# Nanobody mutations against a GIY-YIG domain-containing protein

Target, a GIY-YIG domain-containing protein: MRYSYVYILTNEINTVLYIGVTDNLIKRIYQHKMKVVSGFTSKYNVNKLVYYEIYEDIIEAIKREKQLKNWHREWKINLIKRNNPDFNDLHDSLL

Starting nanobody (VHH), numbered sequentially along the chain: DVQLQASGGGSVQAGGSLRLSCVASQNFFGGPLMGWYRQVPGSQRERVALIGLVTIKYAGSVEGRFTISRDNAKNSIYLQMNNLKPEDSAVYYCRAGLLRDYWGQGTQVTVSS

Modelled complex:
Amino acid sequence: MRYSYVYILTNEINTVLYIGVTDNLIKRIYQHKMKVVSGFTSKYNVNKLVYYEIYEDIIEAIKREKQLKNWHREWKINLIKRNNPDFNDLHDSLL
Amino acid sequence: DVQLQASGGGSVQAGGSLRLSCVASQNFFGGPLMGWYRQVPGSQRERVALIGLVTIKYAGSVEGRFTISRDNAKNSIYLQMNNLKPEDSAVYYCRAGLLRDYWGQGTQVTVSS
């Protein structure tokens, strides 16, 4: 099954949030951590995976990404805390 | 490796209820797409219900009668099956979709008329 993923990255001290979507979560997170992707996340060291959602339909994933980008910061923080209150890096749990 | 343990199957009369449970061996922080599938011998598995963090979907044949739910603290999903019919008889499998699909062993549901 090919999945699409909506994810949230943060920096080490959990002060900056980045929302993304991808069809290859492991590769995309690795690219962020290695700073292969230039831009916001490489500039501010935003590479800790703290949240993700899985979709079978890329269109649903894109709609969710846009929704989350429009949310207030507090709502995104609460979303993360429901299941990852310590803001653990989830990357290792995917391996 | 992720392991899924399904339970709660059994025999009931038509109109009865059963509740299936599926426990995952590790904490996914609520990430996987979880679901229930069923299979009768000689047929393909059919999706019965799907639950993600924000997504819930049902097969039309069970909508209104079955309810999927998720307890992330217990790494579990449930399928509450009400108003069971003989055509609901099948082996029920739980599935977790993450980077790949993980399947539990089946649990037999038998509904007698």

All structures and changes in binding described here came from computation, not measurement.

## Asparagine in place of Gly31

Gly31, in the nanobody's CDR1, only grazed target Tyr52 and Ile54. With asparagine there, computed binding went down, and the starting design remained the parent. The candidate could not be placed reliably on the target. The loop may have needed glycine's small size or backbone freedom.

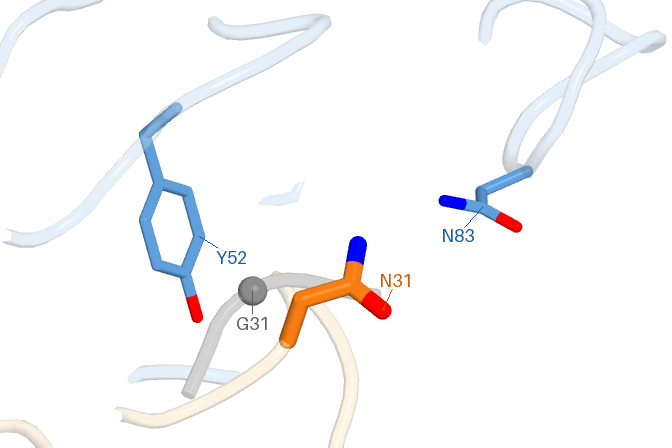
Asparagine in place of Gly31 (old side chain gray, new one orange), with target Tyr52 and Asn83 in blue. These views use one predicted model apiece and draw its polar contacts as dashes; the description keeps to bonds found in a majority of the models.

## Tyrosine in place of Gly31

The same glycine, lying lightly against target Tyr52 and Ile54, became tyrosine. This probably impaired predicted binding and was not kept. Again no dependable complex emerged, suggesting little room for a side chain here.

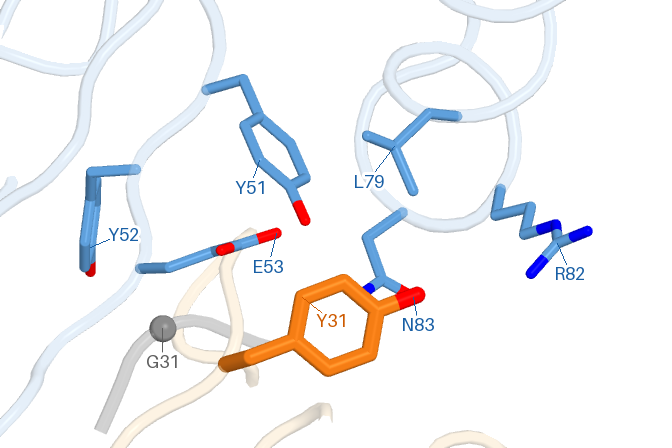
Tyrosine in place of Gly31, with target Tyr51, Tyr52, Glu53, Leu79, Arg82 and Asn83.

## Aspartate in place of Arg95

Arg95 in CDR3 hydrogen-bonded to target Tyr3 and formed a salt bridge with target Glu56. The aspartate candidate was expected to be a weaker binder and was dropped. Its position on the target was uncertain, but a negative charge near Glu56 would plausibly have turned attraction into repulsion.

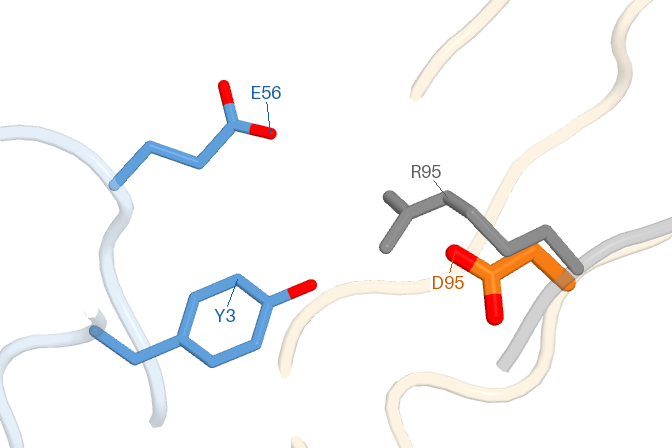
Aspartate in place of Arg95, overlaid on the parent's pose, with target Tyr3 and Glu56.

## Lysine in place of Phe28

Phe28 in CDR1 made slight contact with target Tyr52. Lysine was predicted to be damaging, so phenylalanine stayed. No trustworthy binding geometry was found. A flexible, charged chain may have been a poor substitute for a ring beside this aromatic surface.

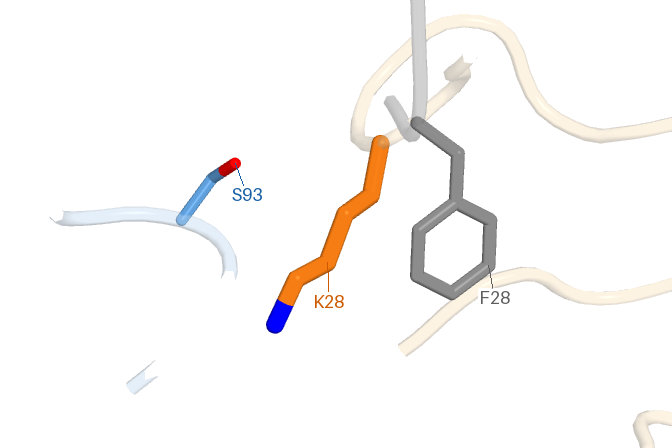
Lysine in place of Phe28, with target Ser93.

## Alanine in place of Leu53

Leu53 in CDR2 rested against Tyr51, on a target strand. Shortening it to alanine was predicted to improve binding, and this candidate became the parent. Ala53 lay against target Glu53 instead. The smaller side chain may have let CDR2 settle more comfortably along the strand.

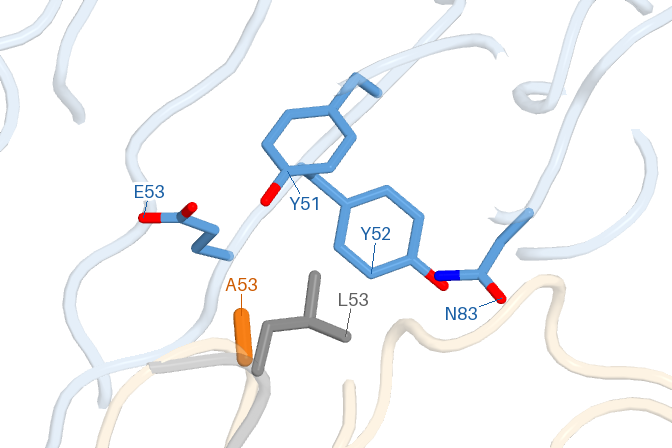
Alanine in place of Leu53, with target Tyr51, Tyr52, Glu53 and Asn83.

## Tyrosine in place of Leu33

Leu33 in CDR1 nestled among target Tyr3, Ile54 and Glu56. Computed binding fell sharply with tyrosine, and the mutation was discarded. The complex could no longer be modelled with confidence, perhaps because a long, rigid ring did not fit the space leucine had filled.

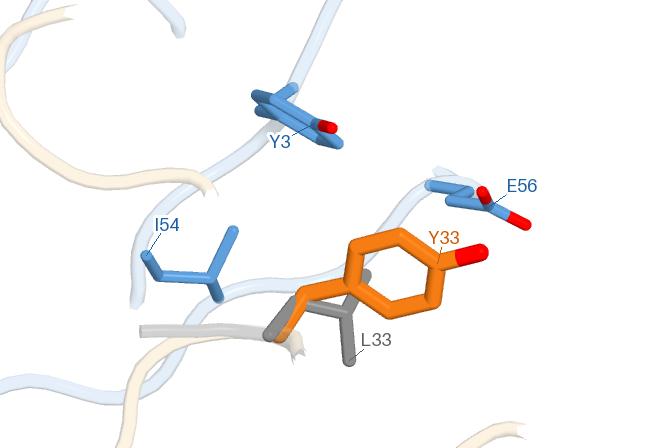
Tyrosine in place of Leu33, overlaid on the parent's pose, with target Tyr3, Ile54 and Glu56.

## Glycine in place of Asp101

Asp101 in CDR3 made a hydrogen bond to target Tyr3. The glycine candidate was expected to be a much weaker binder, leaving the parent unchanged. It had no well-defined placement on the target. Removing the carboxylate presumably cost that bond and may also have loosened the loop.

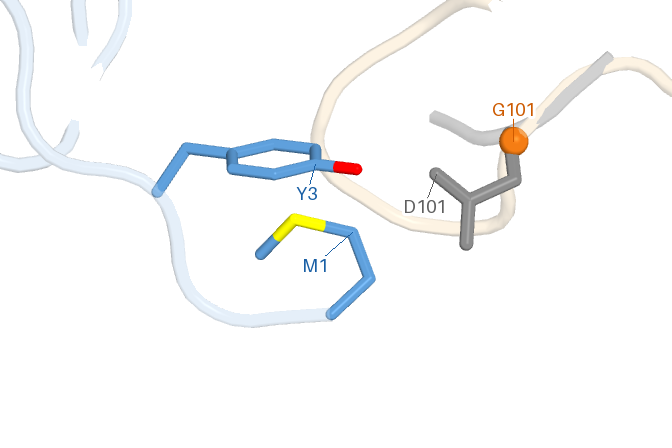
Glycine in place of Asp101, overlaid on the parent's pose, with target Met1 and Tyr3.

## Leucine in place of Pro32, alanine in place of Gly97

Pro32 in CDR1 brushed target Ile54, while Gly97 in CDR3 brushed target Tyr3 and Ile54. Together the mutations were predicted to improve binding greatly, and both entered the parent. Leu32 still only skimmed Ile54, whereas Ala97 sat firmly against Tyr3. The added methyl may have filled a gap, or replacing proline may have relaxed CDR1; their contributions were not separated.

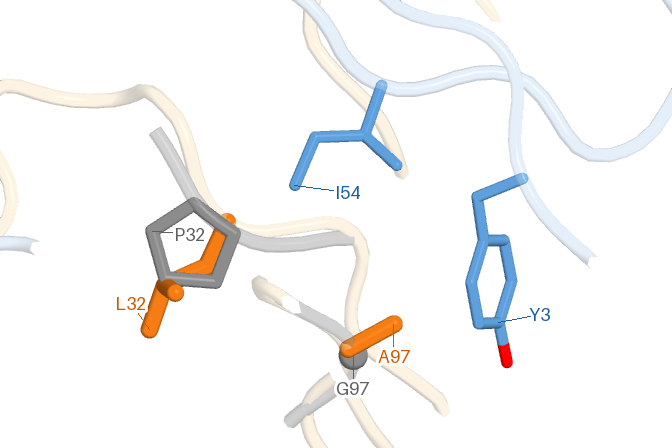
Leucine in place of Pro32 and alanine in place of Gly97, with target Tyr3 and Ile54.

## Tyrosine in place of Leu50

Leu50 in CDR2 was in marginal contact with target Glu56. Tyrosine lowered computed binding and was not carried forward. The ring was just as loosely engaged with Glu56, so the contacts did not explain the decline.

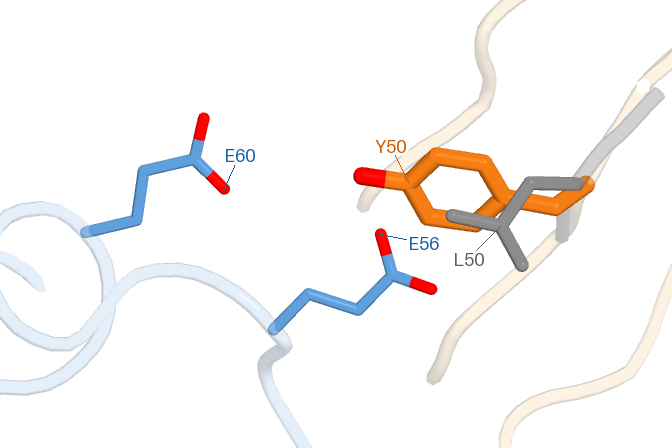
Tyrosine in place of Leu50, with target Glu56 and Glu60.

## Isoleucine in place of Leu98, proline in place of Leu99

In CDR3, Leu98 hydrogen-bonded through its backbone to target Tyr5 and leaned on target Tyr52 and Leu94, while Leu99 met target Ile26. The pair was predicted to impair binding and was set aside.

Ile98 lacked the hydrogen bond and only grazed target Tyr52 and Ile54, and Pro99 lay against Tyr5 and Leu94 instead of Ile26. Elsewhere, nanobody Gly31 gained a backbone hydrogen bond with Ile54, and framework Asn72 lost contact with target Asn83. Proline's constrained backbone may have reshaped the loop, although either mutation could have contributed.

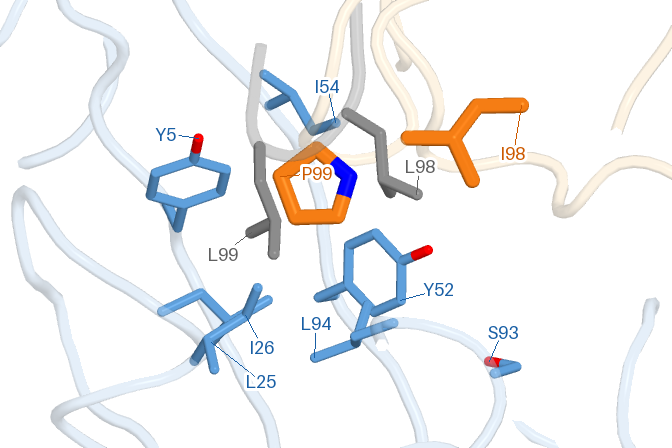
Isoleucine in place of Leu98 and proline in place of Leu99, with target Tyr5, Ile26, Tyr52, Ile54 and Leu94.

## Tyrosine in place of Phe28, methionine in place of Arg95

In this parent, Phe28 made a backbone hydrogen bond to target Tyr52, and Arg95 still bonded to target Tyr3 and Glu56. The combination was predicted to be advantageous and became the new parent.

Tyr28 fitted against target Tyr51, Tyr52, Asn83 and Leu90 and hydrogen-bonded to the Tyr52 backbone. Met95 merely brushed Tyr3, but nanobody Leu50 now contacted Glu56, and nanobody Lys57 formed a salt bridge with it. Gly31 of the nanobody gained a backbone hydrogen bond with target Ile54, while its Phe29 left Leu90 and target Asn84, and its Leu33 left Glu56.

The well-seated ring and Lys57 may have compensated for the arginine, though neither mutation was tested alone. Since losing Arg95 was affordable here, aspartate's earlier cost probably involved its negative charge.

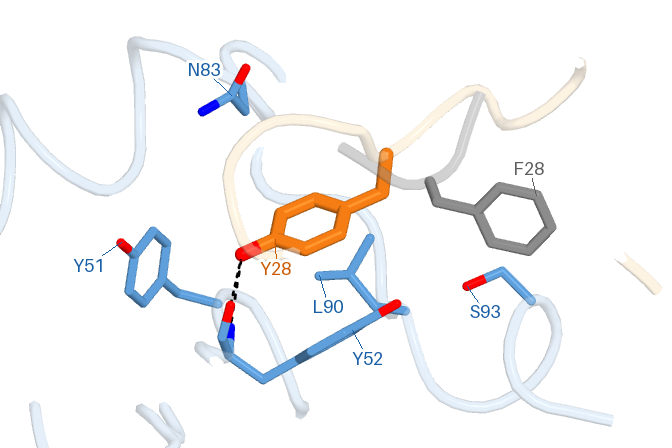
Tyrosine in place of Phe28, with target Tyr51, Tyr52, Asn83, Leu90 and Ser93.

## Arginine in place of Tyr28

Nanobody Tyr28 bridged target Tyr51, Tyr52, Asn83 and Leu90, with a hydrogen bond to the Tyr52 backbone. Arginine was expected to make a weaker binder and was not adopted. It reached only lightly toward target Asn83 and Ser93. As with lysine, a charged chain seemed unable to replace an aromatic ring in this largely uncharged patch.

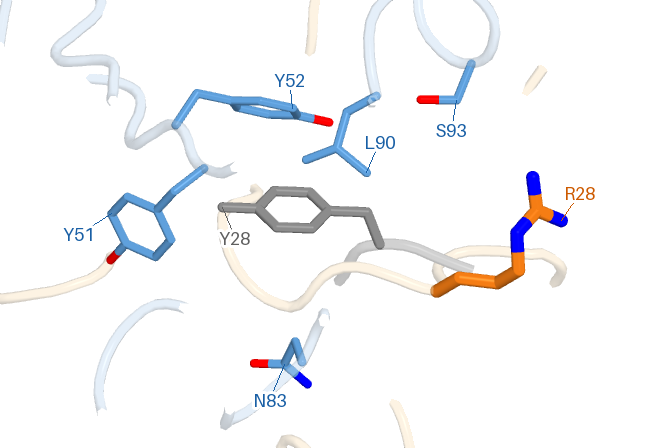
Arginine in place of Tyr28, with target Tyr51, Tyr52, Asn83, Leu90 and Ser93.

## Phenylalanine in place of Tyr28, tyrosine in place of Leu32

This candidate removed the hydroxyl from Tyr28, the ring bonded to the backbone of target Tyr52, and enlarged Leu32, which skimmed target Tyr52 and Ile54. Computed binding went down, and the parent stood.

Phe28 kept only slight contact with Tyr52, and Tyr32 added nothing, although nanobody Phe29 returned to target Leu90. The hydroxyl may have anchored the ring, but the second mutation left this unproven.

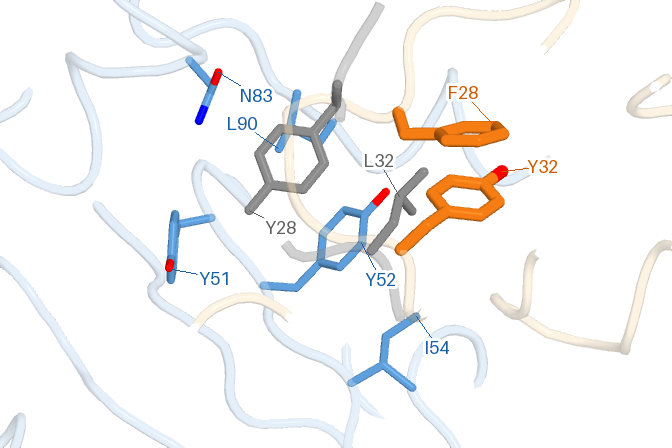
Phenylalanine in place of Tyr28 and tyrosine in place of Leu32, with target Tyr51, Tyr52, Ile54, Asn83 and Leu90.

## Tryptophan in place of Leu98

Leu98 lay against target Tyr52 and Leu94, its backbone bonded to target Tyr5. Tryptophan was predicted to be tolerated, with no real change in binding, so leucine stayed. Trp98 preserved those contacts, added a hydrogen bond to Tyr52 and reached target Ser93. There appeared to be room for bulk, but the extra contacts brought no computed benefit.

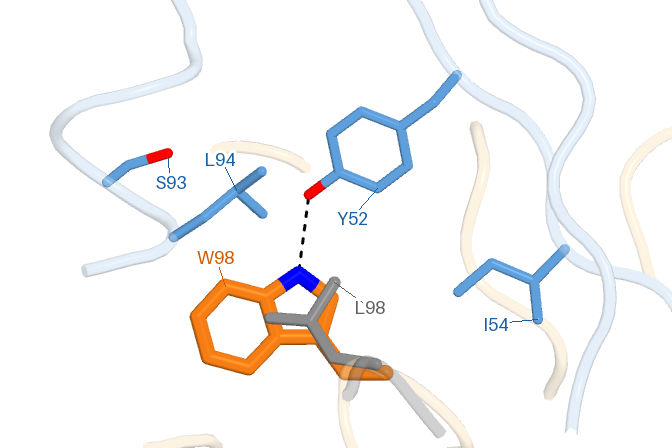
Tryptophan in place of Leu98, with target Tyr52, Ile54, Ser93 and Leu94.

## Serine in place of Gly30

Gly30 in CDR1 just reached target Asn83. Serine left computed binding about level and was not retained. Ser30 met Asn83 more fully, but nanobody Tyr28 and Gly31 lost their hydrogen bonds to the backbone of target Tyr52 and Ile54. The gain and losses may have cancelled.

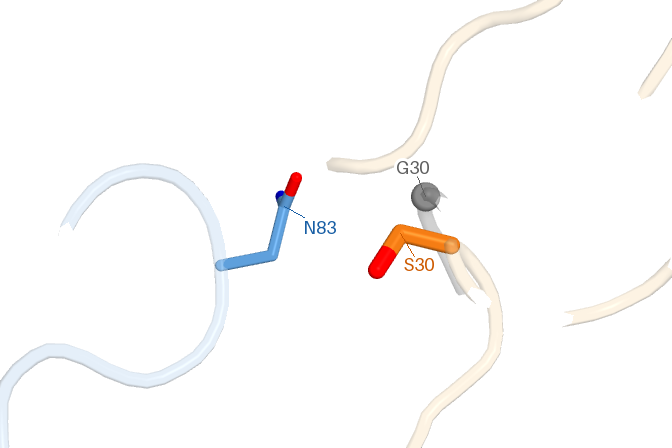
Serine in place of Gly30, with target Asn83.

## Lysine in place of Leu32, tyrosine in place of Lys57

Leu32 lightly touched target Tyr52 and Ile54, and Lys57 in CDR2 formed salt bridges with target Glu56 and Glu60. This candidate was expected to be a far weaker binder and was abandoned.

Neither new residue held a persistent contact. Nanobody Tyr28 also lost target Tyr51, and nanobody Leu50 lost Glu56. The missing salt bridges were a likely cause, and a charge beside the hydrophobic Ile54 may have added to the cost.

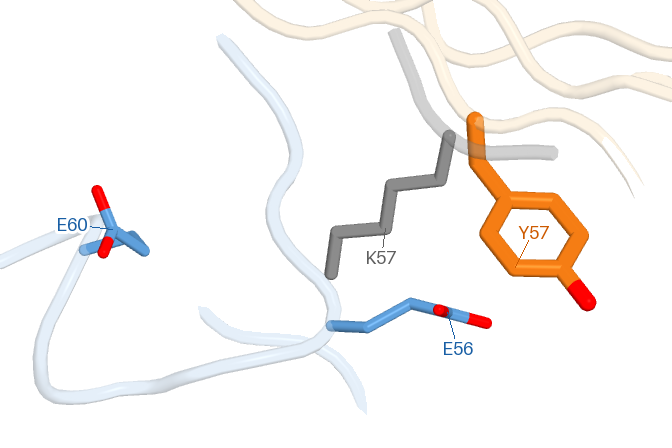
Tyrosine in place of Lys57, with target Glu56 and Glu60.

## Methionine in place of Lys57

Here Lys57, the partner of target Glu56 and Glu60, was changed alone. Methionine was predicted to impair binding, so lysine remained. Met57 found no lasting contact with the target. Because methionine is similar in length but neutral, the result pointed to the positive charge as what mattered.

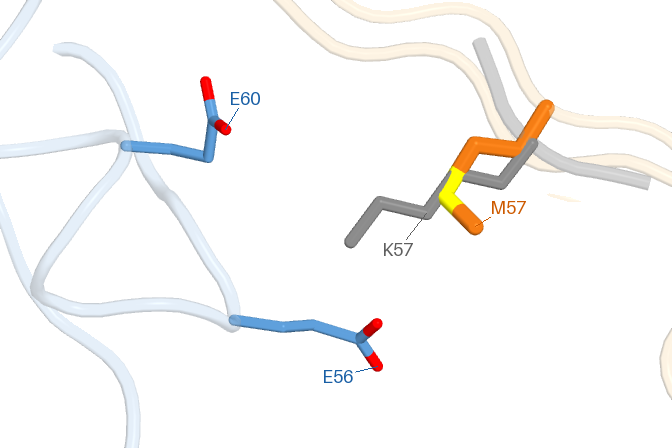
Methionine in place of Lys57, with target Glu56 and Glu60.

## Isoleucine in place of Leu98

Leu98, with its backbone bond to target Tyr5 and its contacts with target Tyr52 and Leu94, became isoleucine, this time with Leu99 intact. Computed binding went up, and the candidate took over as parent.

Ile98 kept the hydrogen bond but gave up the close side-chain contacts, while nanobody Leu32 settled against Tyr52. The differently branched side chain may have made room for CDR1. This also cast suspicion on proline in the earlier pair, although that candidate had a different parent.

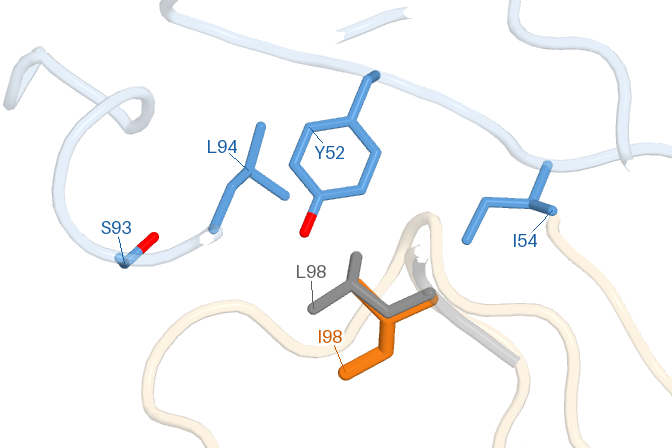
Isoleucine in place of Leu98, with target Tyr52, Ile54, Ser93 and Leu94.

## Isoleucine in place of Leu99, leucine in place of Asp101

Leu99 sat among target Tyr5, Ile26 and Leu94, while Asp101 lay against target Tyr3 and hydrogen-bonded to it. The two mutations were predicted to be severely damaging, and neither was kept.

Ile99 retained only Ile26, and Leu101 hardly reached Tyr3. Nanobody Tyr28 also lost target Tyr51 and its bond to the backbone of target Tyr52. Losing the aspartate probably mattered, as it had with glycine, but the poorer fit at 99 may have shared the blame.

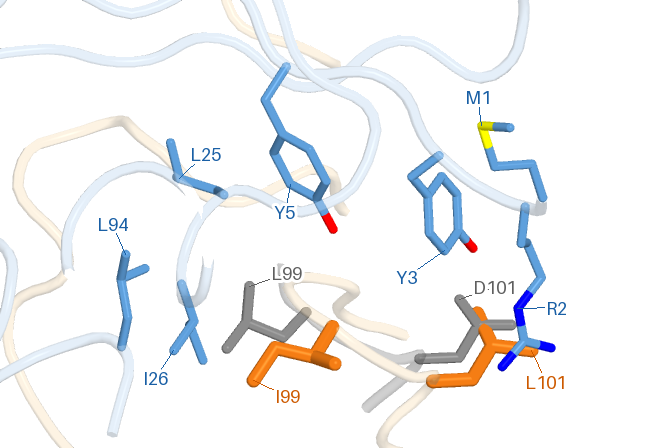
Isoleucine in place of Leu99 and leucine in place of Asp101, with target Tyr3, Tyr5, Ile26 and Leu94.

## The final design

The best design carried Tyr28, Leu32, Ala53, Met95, Ala97 and Ile98. It was expected to be a much stronger binder than the starting nanobody, and its interface was modelled with confidence.

Final sequence: DVQLQASGGGSVQAGGSLRLSCVASQNYFGGLLMGWYRQVPGSQRERVALIGAVTIKYAGSVEGRFTISRDNAKNSIYLQMNNLKPEDSAVYYCMAAILRDYWGQGTQVTVSS

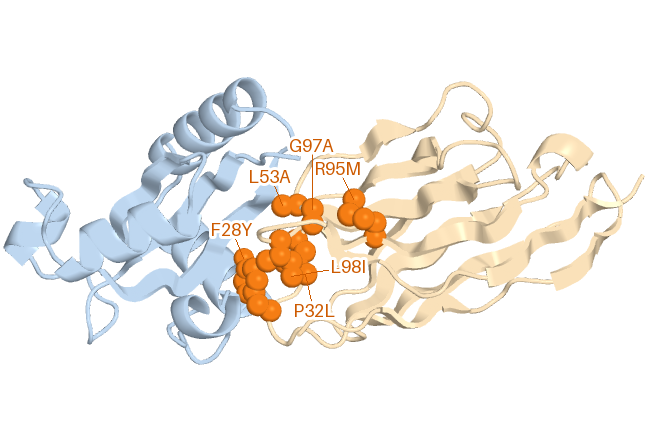
The final complex, with the target pale blue, the nanobody pale orange and the mutated side chains as orange spheres.

## What the predictions favored

Along the target strand from Tyr51 to Tyr55, the predictions favored an aromatic ring at nanobody position 28, with tyrosine also reaching target Asn83 and Leu90. They preferred glycine at 31, whose backbone bonded to target Ile54, leucine at 33 and a small alanine at 53. Leu32 and Ala97 were beneficial as a pair.

Around target Tyr3, Tyr5, Ile26 and Leu94, they favored aspartate at nanobody position 101 as a hydrogen-bond partner, isoleucine at 98 with its backbone bond intact, and leucine at 99. The acidic patch of target Glu56 and Glu60 called for a positive charge at nanobody position 57, backed by framework Arg47. Position 95 could be neutral, at least alongside Tyr28.

The changes to avoid, by prediction, were positive side chains at nanobody position 28, a negative one at 95, added bulk at 31, 33 or 50, and removal of Lys57 or Asp101. Both candidates that replaced Leu99 also fared worse, though each carried another mutation. A close fit and matched charges appeared to matter more than sheer contact area.